Substitutions in a nanobody against a DUF4878 protein

The target is a DUF4878 domain-containing protein from the Bacteroidota/Chlorobiota group.

Target sequence: MKYMFLLLLLIAGCELIRIGPNSSGVIILSRETSIGSVYLFKAELDSNNSHAAVQILAKSDGTKYLARERYEMQSEMERLGRILANRTISLYRTDTLQNDSHRIILEFDYLKTYIFTTKKIDNQWYIVDIQNDKQ

Starting nanobody, numbered sequentially along the chain: QVQLVESGGGLVQAGGTLKLSCAASGSTSLIIIMAWYRQAPGKQRELVASITKDGITNYADSVKGRFTISKDNAENTLYLRMNSLKPEDTAVYYCKALSKRLVVKWNYWGQGTQVTVSS

Folding the sequences together gives this model.
């Protein structure tokens, strides 16, 4: 019974999951939540899947990138992946900016902090800004 | 990548003037903001002045009217002209650049230059 329920969650959901830091529970890797979009993005970088990582991005004005713009972004995602892939998310925090805009702050390896600004577009969450945090 | 090298610090008497320089090299066309920060002993690093790619400036209240930030359009060099210097302006001054490539922004810092204002 327990094993069958766990197996159904892993199989039935075409979704990936992660255990969040500091007892934050399970994070579903999908565009249905702001934190899920950022965790999905990290998972695509971990898999060296720059094409899929770019699909999670949108412009700051809330519009989606054109296909040619996404193609041009792949090299920057490969660079970001070389920095972040296989780093452990040691802390996250979500700041609500507006109803449809969240700031997701991730700490990697208890050391480096990155700020992901997310926006809800057509009922899905996208990353519109990524910044390393050096103060 | 961007590299920043500060110069122009030194010892000056109160009321004096200094001009700091910060030479930027590397991917400088991607820089959208440059700034001067300072850190006095035992204090946190604080913003002194900033200038955007479009020339919009911002100053900390403690330096308004005394300090002027500017940049050389041709040479990717940031300046800080400091007039009417006070002992409380004594600090290590750091150059900062913020660059942007597509969705990603990167912060770069120089090594700093010491400014000492004696009374």
């Amino acid at each position: 019974m327990k094993y069958m329920f766990l197996l159904l969650l892993l199989i039935a959901g075409c979704e990936l999951i992660r255990i969040g830091p500091n007892s934050s529970g399970v994070i579903i890797l999908s565009r249905e939540t702001s934190i899920g979009s950022v965790y999905l993005f990290k998972a695509e970088l971990d898999s060296n899947n720059s094409h899929a990582a770019v699909q999670i991005l949108a412009k700051s004005d809330g519009t989606k990138y054109l296909a040619r713009e996404r193609y041009e972004m792949q090299s920057e995602m490969e660079r970001l992946g070389r920095i972040l892939a296989n780093r452990t998310i040691s802390l996250y925090r979500t700041d609500t900016l507006q109803n449809d805009s969240h700031r997701i702050i991730l700490e990697f390896d208890y050391l480096k902090t990155y700020i992901f600004t997310t926006k809800k577009i057509d009922n899905q969450w996208y990353i519109v800004d990524i910044q390393n945090d050096k103060q | 990548q961007v590299q920043l090298v500060e110069s122009g610090g030194g010892l000056v008497q109160a009321g004096g003037t200094l001009k700091l320089s910060c030479a930027a090299s590397g991917s400088t066309s991607l820089i959208i903001i440059m700034a001067w920060y300072r850190q006095a002993p035992g204090k946190q690093r604080e913003l002194v002045a900033s200038i955007t790619k479009d020339g919009i400036t911002n100053y900390a209240d403690s330096v308004k009217g005394r300090f002027t930030i500017s940049k050389d359009n041709a040479e990717n060099t940031l300046y800080l002209r400091m007039n009417s210097l006070k002992p409380e302006d004594t600090a290590v001054y750091y150059c900062k650049a913020l660059s942007k490539r597509l969705v990603v922004k990167w912060n770069y810092w120089g090594q700093g230059t010491q400014v000492t204002v004696s009374s």

Every structure and outcome here expresses how a predictive model sees the interface, and none is a laboratory measurement.

1. Problem: S99, in the nanobody's CDR3, has no stable contact with the target. What does S99R do? Solution: The modelled interface improves, and this variant becomes the parent for further substitutions. R99 forms a salt bridge with target E76 and lies against target R79. The attraction to E76 apparently outweighs the nearby like charge.

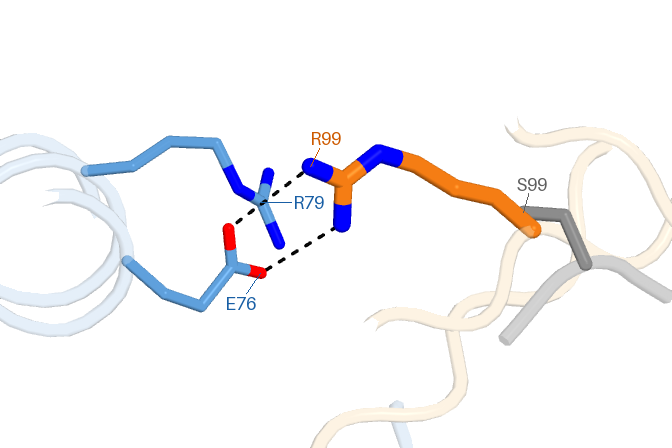
S99R beside target E76 and R79, with the old side chain gray, the new one orange and target residues blue. These views use one predicted model apiece and draw its polar contacts as dashes; the text follows the consensus of the predictions, so the two can differ.

2. Problem: Binder R99 pairs with target E76, while V103, also in CDR3, touches target L57, M73 and the V128 to I130 strand. How does R99S with V103I fare? Solution: It is computed to be unfavorable, so the parent stays. I103 keeps the backbone hydrogen bond to target I130 and reaches I127, but S99 loses the salt bridge, which is the likelier cost.

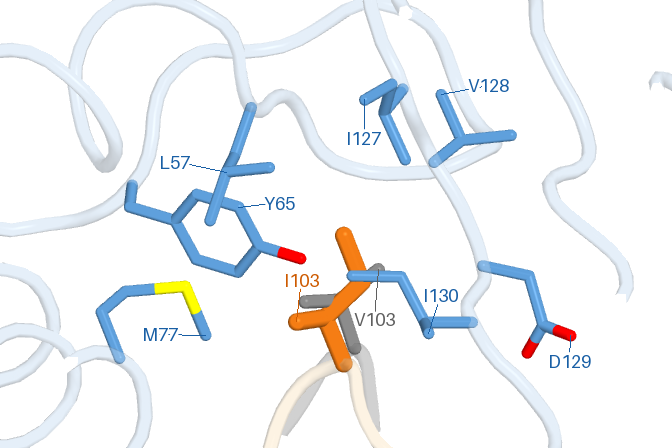
V103I among target L57, Y65 and I127 to I130.

3. Problem: In CDR3, W106 contacts target L80, I83, Y114, Q131 and N132, and the N107 backbone bonds to target N132. What follows from W106F with N107K? Solution: The calculation favors the pair, and both are carried forward. F106 trades target I83 for I130, while K107 keeps the backbone bond and meets target K134. The smaller ring may fit better beside the strand, although either substitution could supply the gain.

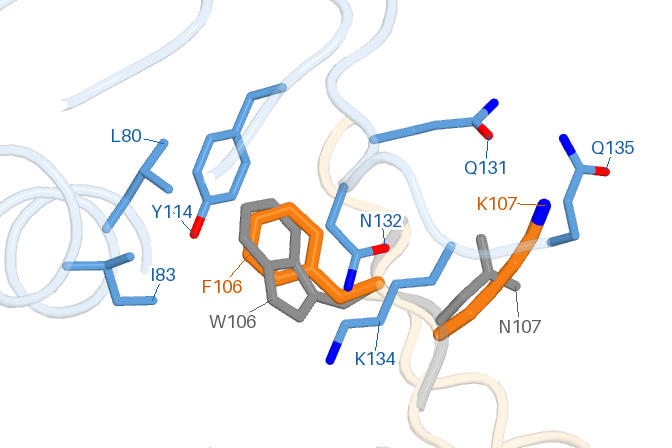
W106F and N107K near target L80, I83, Y114, N132 and K134.

4. Problem: CDR3 residue R101 rests against target E76. What happens with R101G? Solution: The modelled interface deteriorates, and R101 stays. Glycine hardly reaches E76. The backbone of binder residues 102 to 104 now bonds to that glutamate, but R99 loses its salt bridge and V103 loses its packing against target I130. A side chain at 101 may help hold the loop in shape.

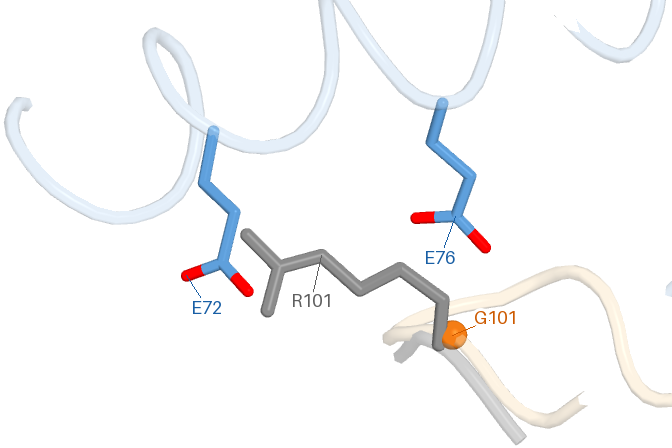
R101G beside target E72 and E76.

5. Problem: CDR3 residue L102 touches target Y65 and M73, and F106 sits among target L80, Y114 and I130 to N132. What do L102F and F106V do together? Solution: The variant is disfavored by the calculation and set aside. F102 contacts target E69, E72 and M73, while V106 retains only N132. Valine is probably too short to fill the ring's hydrophobic site, though its effect is not isolated.

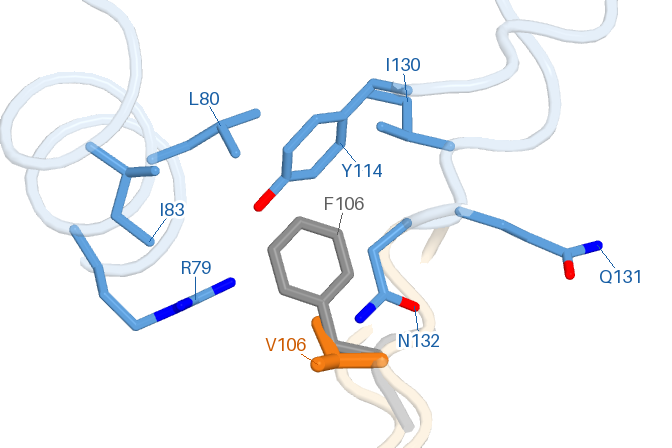
F106V among target L80, Y114, I130 and N132.

6. Problem: L30 in CDR1 makes no lasting target contact, and binder L102 lies against target Y65 and M73. What is the effect of L30S with L102Y? Solution: It is computed to be favorable, giving a new parent. Y102 preserves the leucine's contacts and adds packing and a hydrogen bond with target E72. A ring tipped with a hydroxyl plausibly suits this partly nonpolar, partly acidic patch. S30 still has no stable contact, but could contribute indirectly.

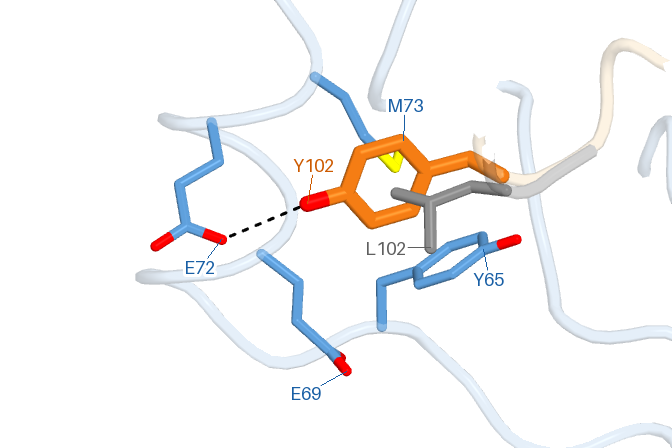
L102Y beside target Y65, E69, E72 and M73.

7. Problem: Binder V104 touches target E76, and F106 occupies the site lined by target L80, Y114 and I130. How does the model respond to V104Y with F106N? Solution: The pair is strongly disfavored and is dropped. No reliable binding arrangement emerges, so new contacts cannot be assigned. Polar asparagine may be a poor match for the hydrophobic site, and tyrosine may crowd position 104.

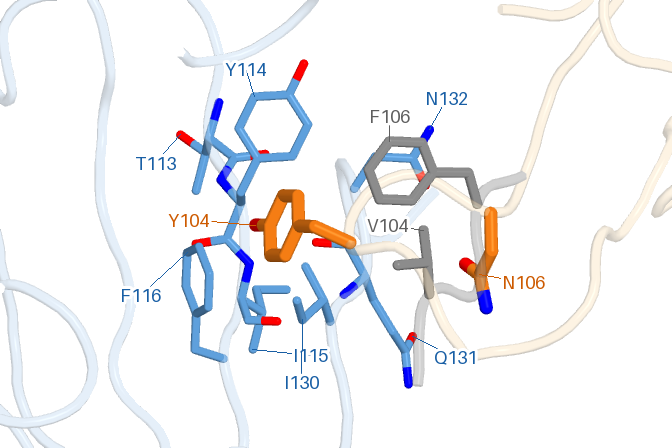
V104Y and F106N overlaid on the parent's pose, near target Y114, F116, I130 and N132.

8. Problem: Binder Y102 contacts target Y65, E72 and M73, and the K107 backbone bonds to target N132. What comes of Y102M with K107N? Solution: The modelled interface deteriorates, leaving the parent in place. M102 touches target Y65, E69 and M73 but has no bond to E72. Since N107 keeps the backbone bond, losing the tyrosine seems the more probable cause.

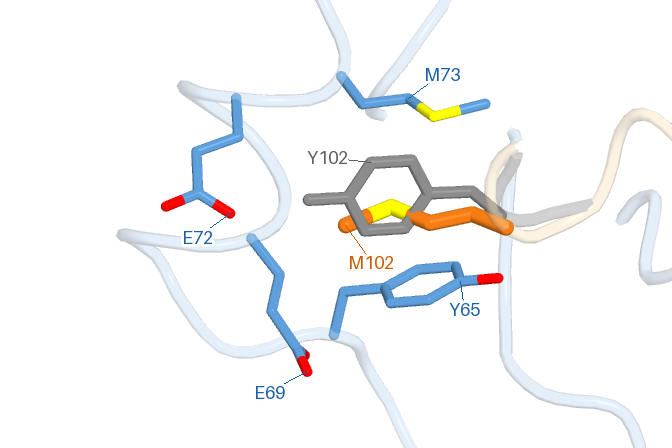
Y102M beside target Y65, E69, E72 and M73.

9. Problem: Binder R99 forms a salt bridge with target E76, and K107 bonds through its backbone to target N132. Where do R99P and K107A lead? Solution: They are computed to be highly unfavorable and are discarded. The model cannot place the nanobody with confidence. Proline removes the charge and restricts the backbone, which could distort CDR3, though alanine's share is unknown.

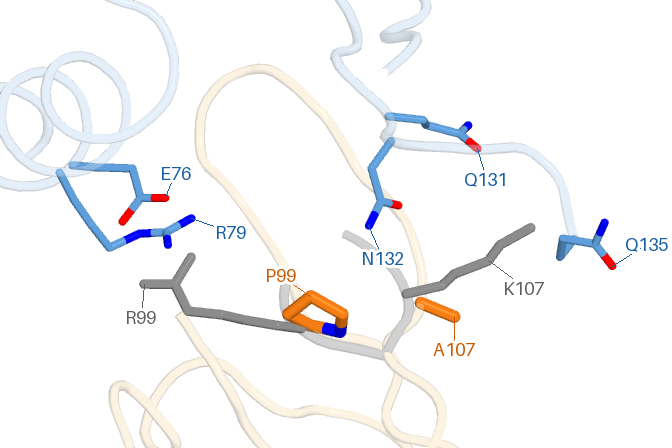
R99P and K107A overlaid on the parent's pose, near target E76, R79 and N132.

10. Problem: Binder R101 leans on target E76, while Y102 touches target Y65 and M73 and bonds to E72. What about R101H with Y102H? Solution: The calculation disfavors the pair, and neither is kept. H101 contacts target M73 and E76, and H102 contacts Y65, E69 and M73. The bond to E72 disappears, perhaps because histidine lacks tyrosine's reach.

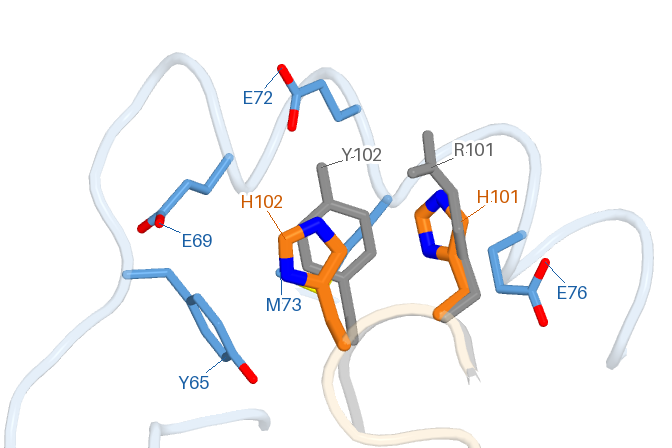
R101H and Y102H near target Y65, E69, E72, M73 and E76.

11. Problem: Binder Y102 spans target Y65, E72 and M73. What does Y102M do alone? Solution: It is computed to be unfavorable, so tyrosine stays. M102 holds only target M73, and a new hydrogen bond from binder R101 to the target E72 backbone does not compensate. This isolates a preference for tyrosine over methionine, probably reflecting its broad ring and its hydroxyl.

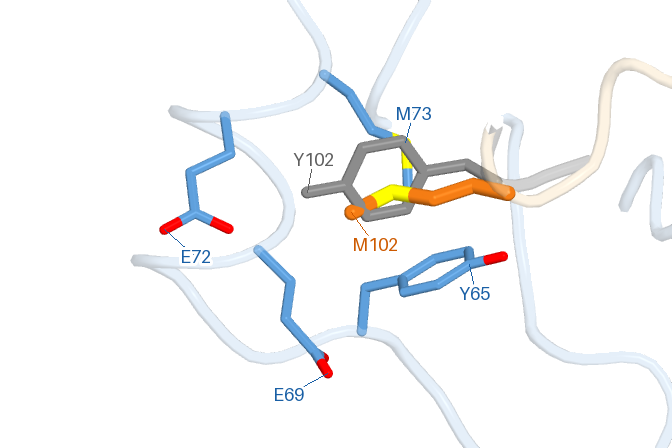
Y102M with target Y65, E69, E72 and M73.

12. Problem: K53 in CDR2 has no persistent target contact, and binder F106 lies against target L80, Y114 and I130 to N132. How does K53R with F106W turn out? Solution: The modelled interface deteriorates sharply, and the parent stands. R53 gains no stable contact. W106 leaves the target strands for the helix, bonding to E76 and touching R79, L80 and I83, while binder Q1 loses I83. Together with variant 3, this suggests that phenylalanine fits better, though neither variant changes 106 alone.

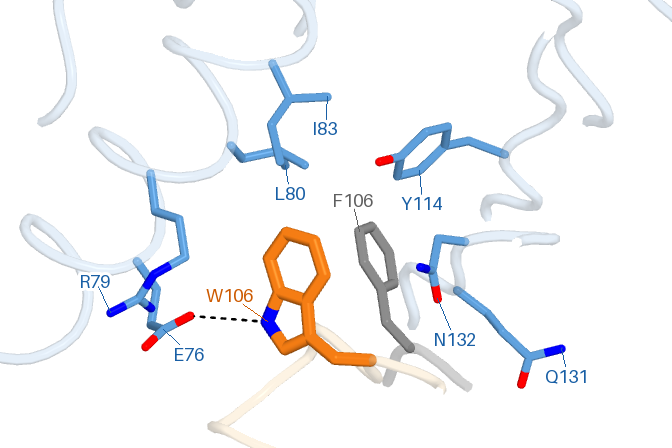
F106W among target E76, R79, L80, I83 and Y114.

13. Problem: Binder R101 touches target E76, and Y102 meets target Y65, E72 and M73. What if they swap side chains, through R101Y and Y102R? Solution: The swap is heavily disfavored by the calculation and is not retained. Y101 contacts target E76 and R79. R102 forms salt bridges with target E69 and E72 but leaves Y65, suggesting that charge pairing here cannot replace the tyrosine's fit.

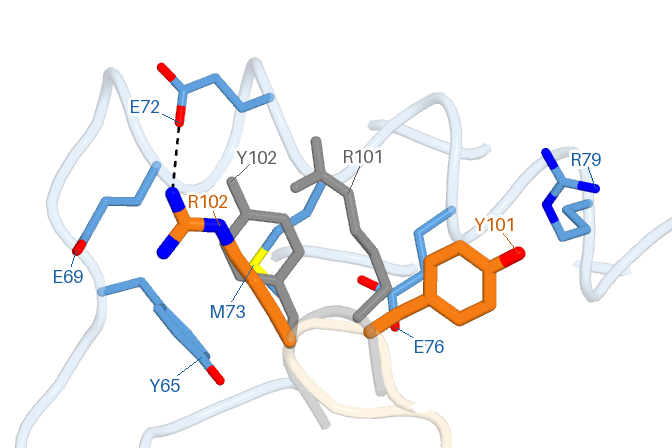
R101Y and Y102R near target Y65, E69, E72, E76 and R79.

14. Problem: Binder V103 touches target L57, Y65, V128 and I130, K105 pairs with target D129, and both bond to the I130 backbone. What results from V103I with K105R? Solution: The variant is computed to be about neutral, and the parent remains. The backbone bonds and salt bridge persist. I103 exchanges target Y65 for I127 and D129, and R105 adds Q131. These positions appear to tolerate substitutions that conserve their chemistry.

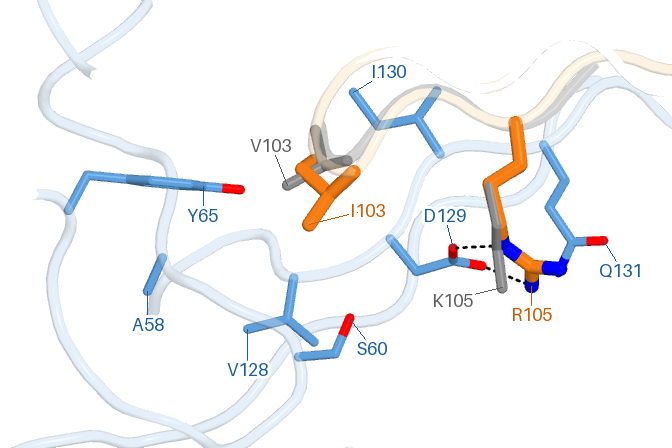
V103I and K105R near target Y65 and V128 to Q131.

15. Problem: Binder Y102 bonds to target E72, while K105 engages target D129 and the I130 backbone. What do Y102L and K105P bring? Solution: The calculation strongly disfavors them and finds no dependable pose, so both are dropped. Earlier parents accommodate L102, which points toward proline. It lacks both lysine's charge and the backbone NH used in strand pairing.

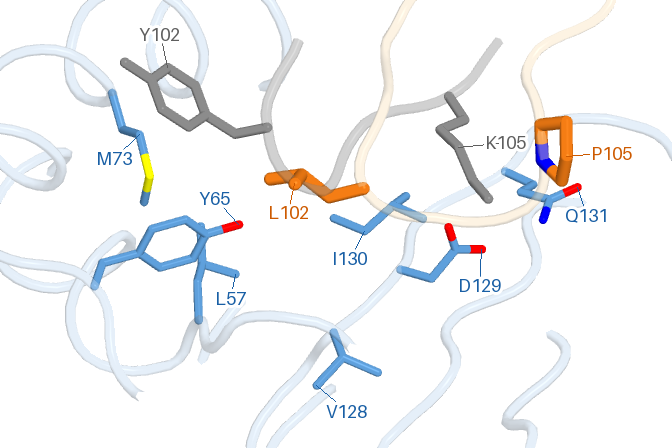
Y102L and K105P overlaid on the parent's pose, near target Y65, M73, D129 and I130.

16. Problem: Binder V103 nestles among target L57, Y65, V128 and I130, and V104 touches target E76. How does V103E with V104M compare? Solution: The modelled interface deteriorates greatly, and both valines stay. E103 keeps its backbone bond but leaves the hydrophobic cluster, bonding to target S60 and lying near negatively charged D129. Lost packing and repulsion probably dominate, even though M104 adds contacts with target M73, M77 and I130.

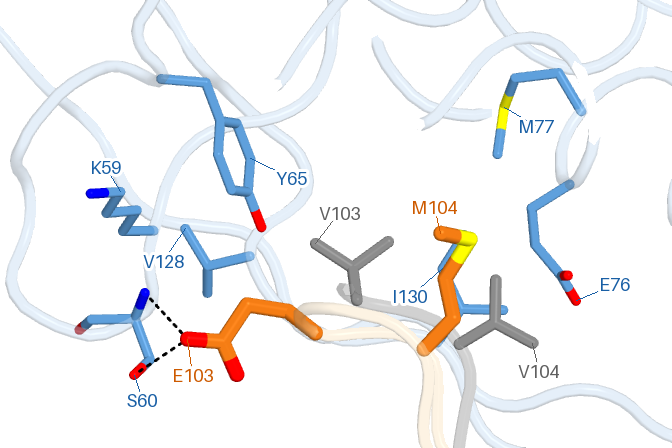
V103E and V104M near target S60, Y65, E76, M77, V128 and I130.

17. Problem: S27 in CDR1 grazes target R79, and binder R101 rests on target E76. What happens with S27G and R101Y? Solution: The computed outcome is essentially unchanged, and the parent is kept. G27 has no stable contact, while Y101 stays against E76 and bonds to the target E72 backbone. Position 101 therefore seems not to require a charge, which makes Y102R the likelier liability in variant 13.

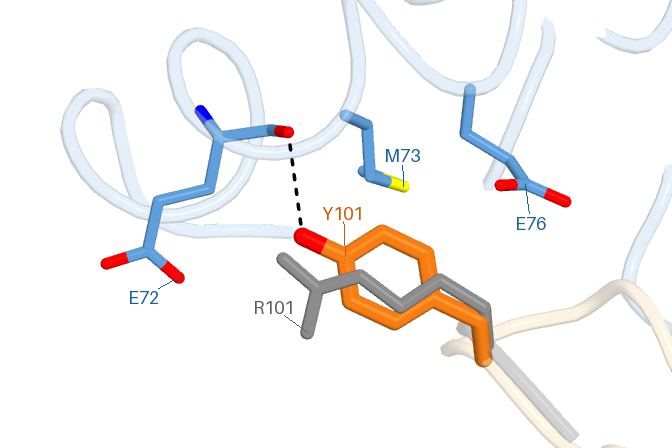
R101Y beside target E72, M73 and E76.

18. Problem: Binder R99 pairs with target E76, and Y102 covers target Y65, E72 and M73. What is the effect of R99S with Y102G? Solution: It is computed to be very unfavorable, and the parent is retained. The model settles on no trustworthy pose. Removing both side chains presumably takes away much of the loop's hold on the target helix.

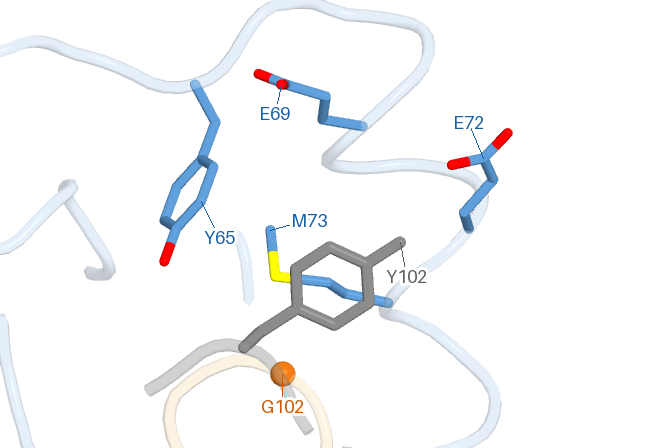
Y102G beside target Y65, E69, E72 and M73.

The best design overall is variant 6, which carries L30S, S99R, L102Y, W106F and N107K. Its interface is confidently predicted, and the calculation favors it over the start by a large margin.

Final sequence: QVQLVESGGGLVQAGGTLKLSCAASGSTSSIIIMAWYRQAPGKQRELVASITKDGITNYADSVKGRFTISKDNAENTLYLRMNSLKPEDTAVYYCKALRKRYVVKFKYWGQGTQVTVSS

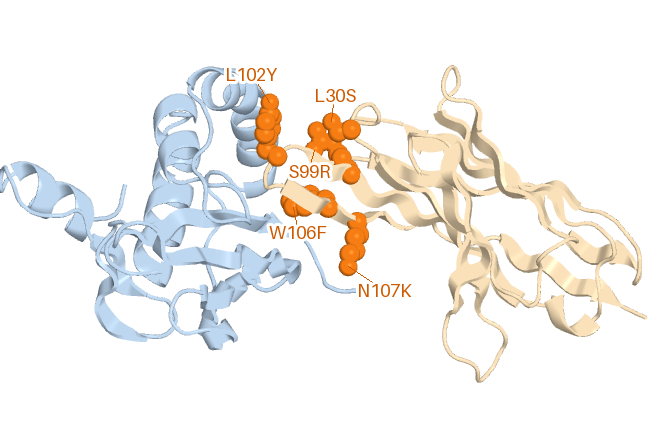
The final complex, with the target pale blue, the binder pale orange and side chains that differ from the start as orange spheres.

The predictions favor a CDR3 that pairs with the target's strand while reaching across to its helix. The backbones of binder 103 and 105 bond to target I130, and that of 107 bonds to N132. Along this stretch, they favor valine or isoleucine at 103 against target L57 and V128, lysine or arginine at 105 opposite target D129, and phenylalanine at 106 among target L80, Y114 and I130. Toward the helix, they favor arginine at 99 for target E76 and tyrosine at 102 for target Y65, E72 and M73, with a substantial side chain such as arginine or tyrosine at 101. Binder S30, V104 and K107 belong to the best design, but none is tested in isolation.

The clearest things to avoid in the binder are glycine at 101 and methionine at 102, each disfavored alone. Paired substitutions also argue against proline at 99 or 105, an acid at 103, valine, asparagine or tryptophan at 106, and giving up the tyrosine at 102, even in exchange for new salt bridges.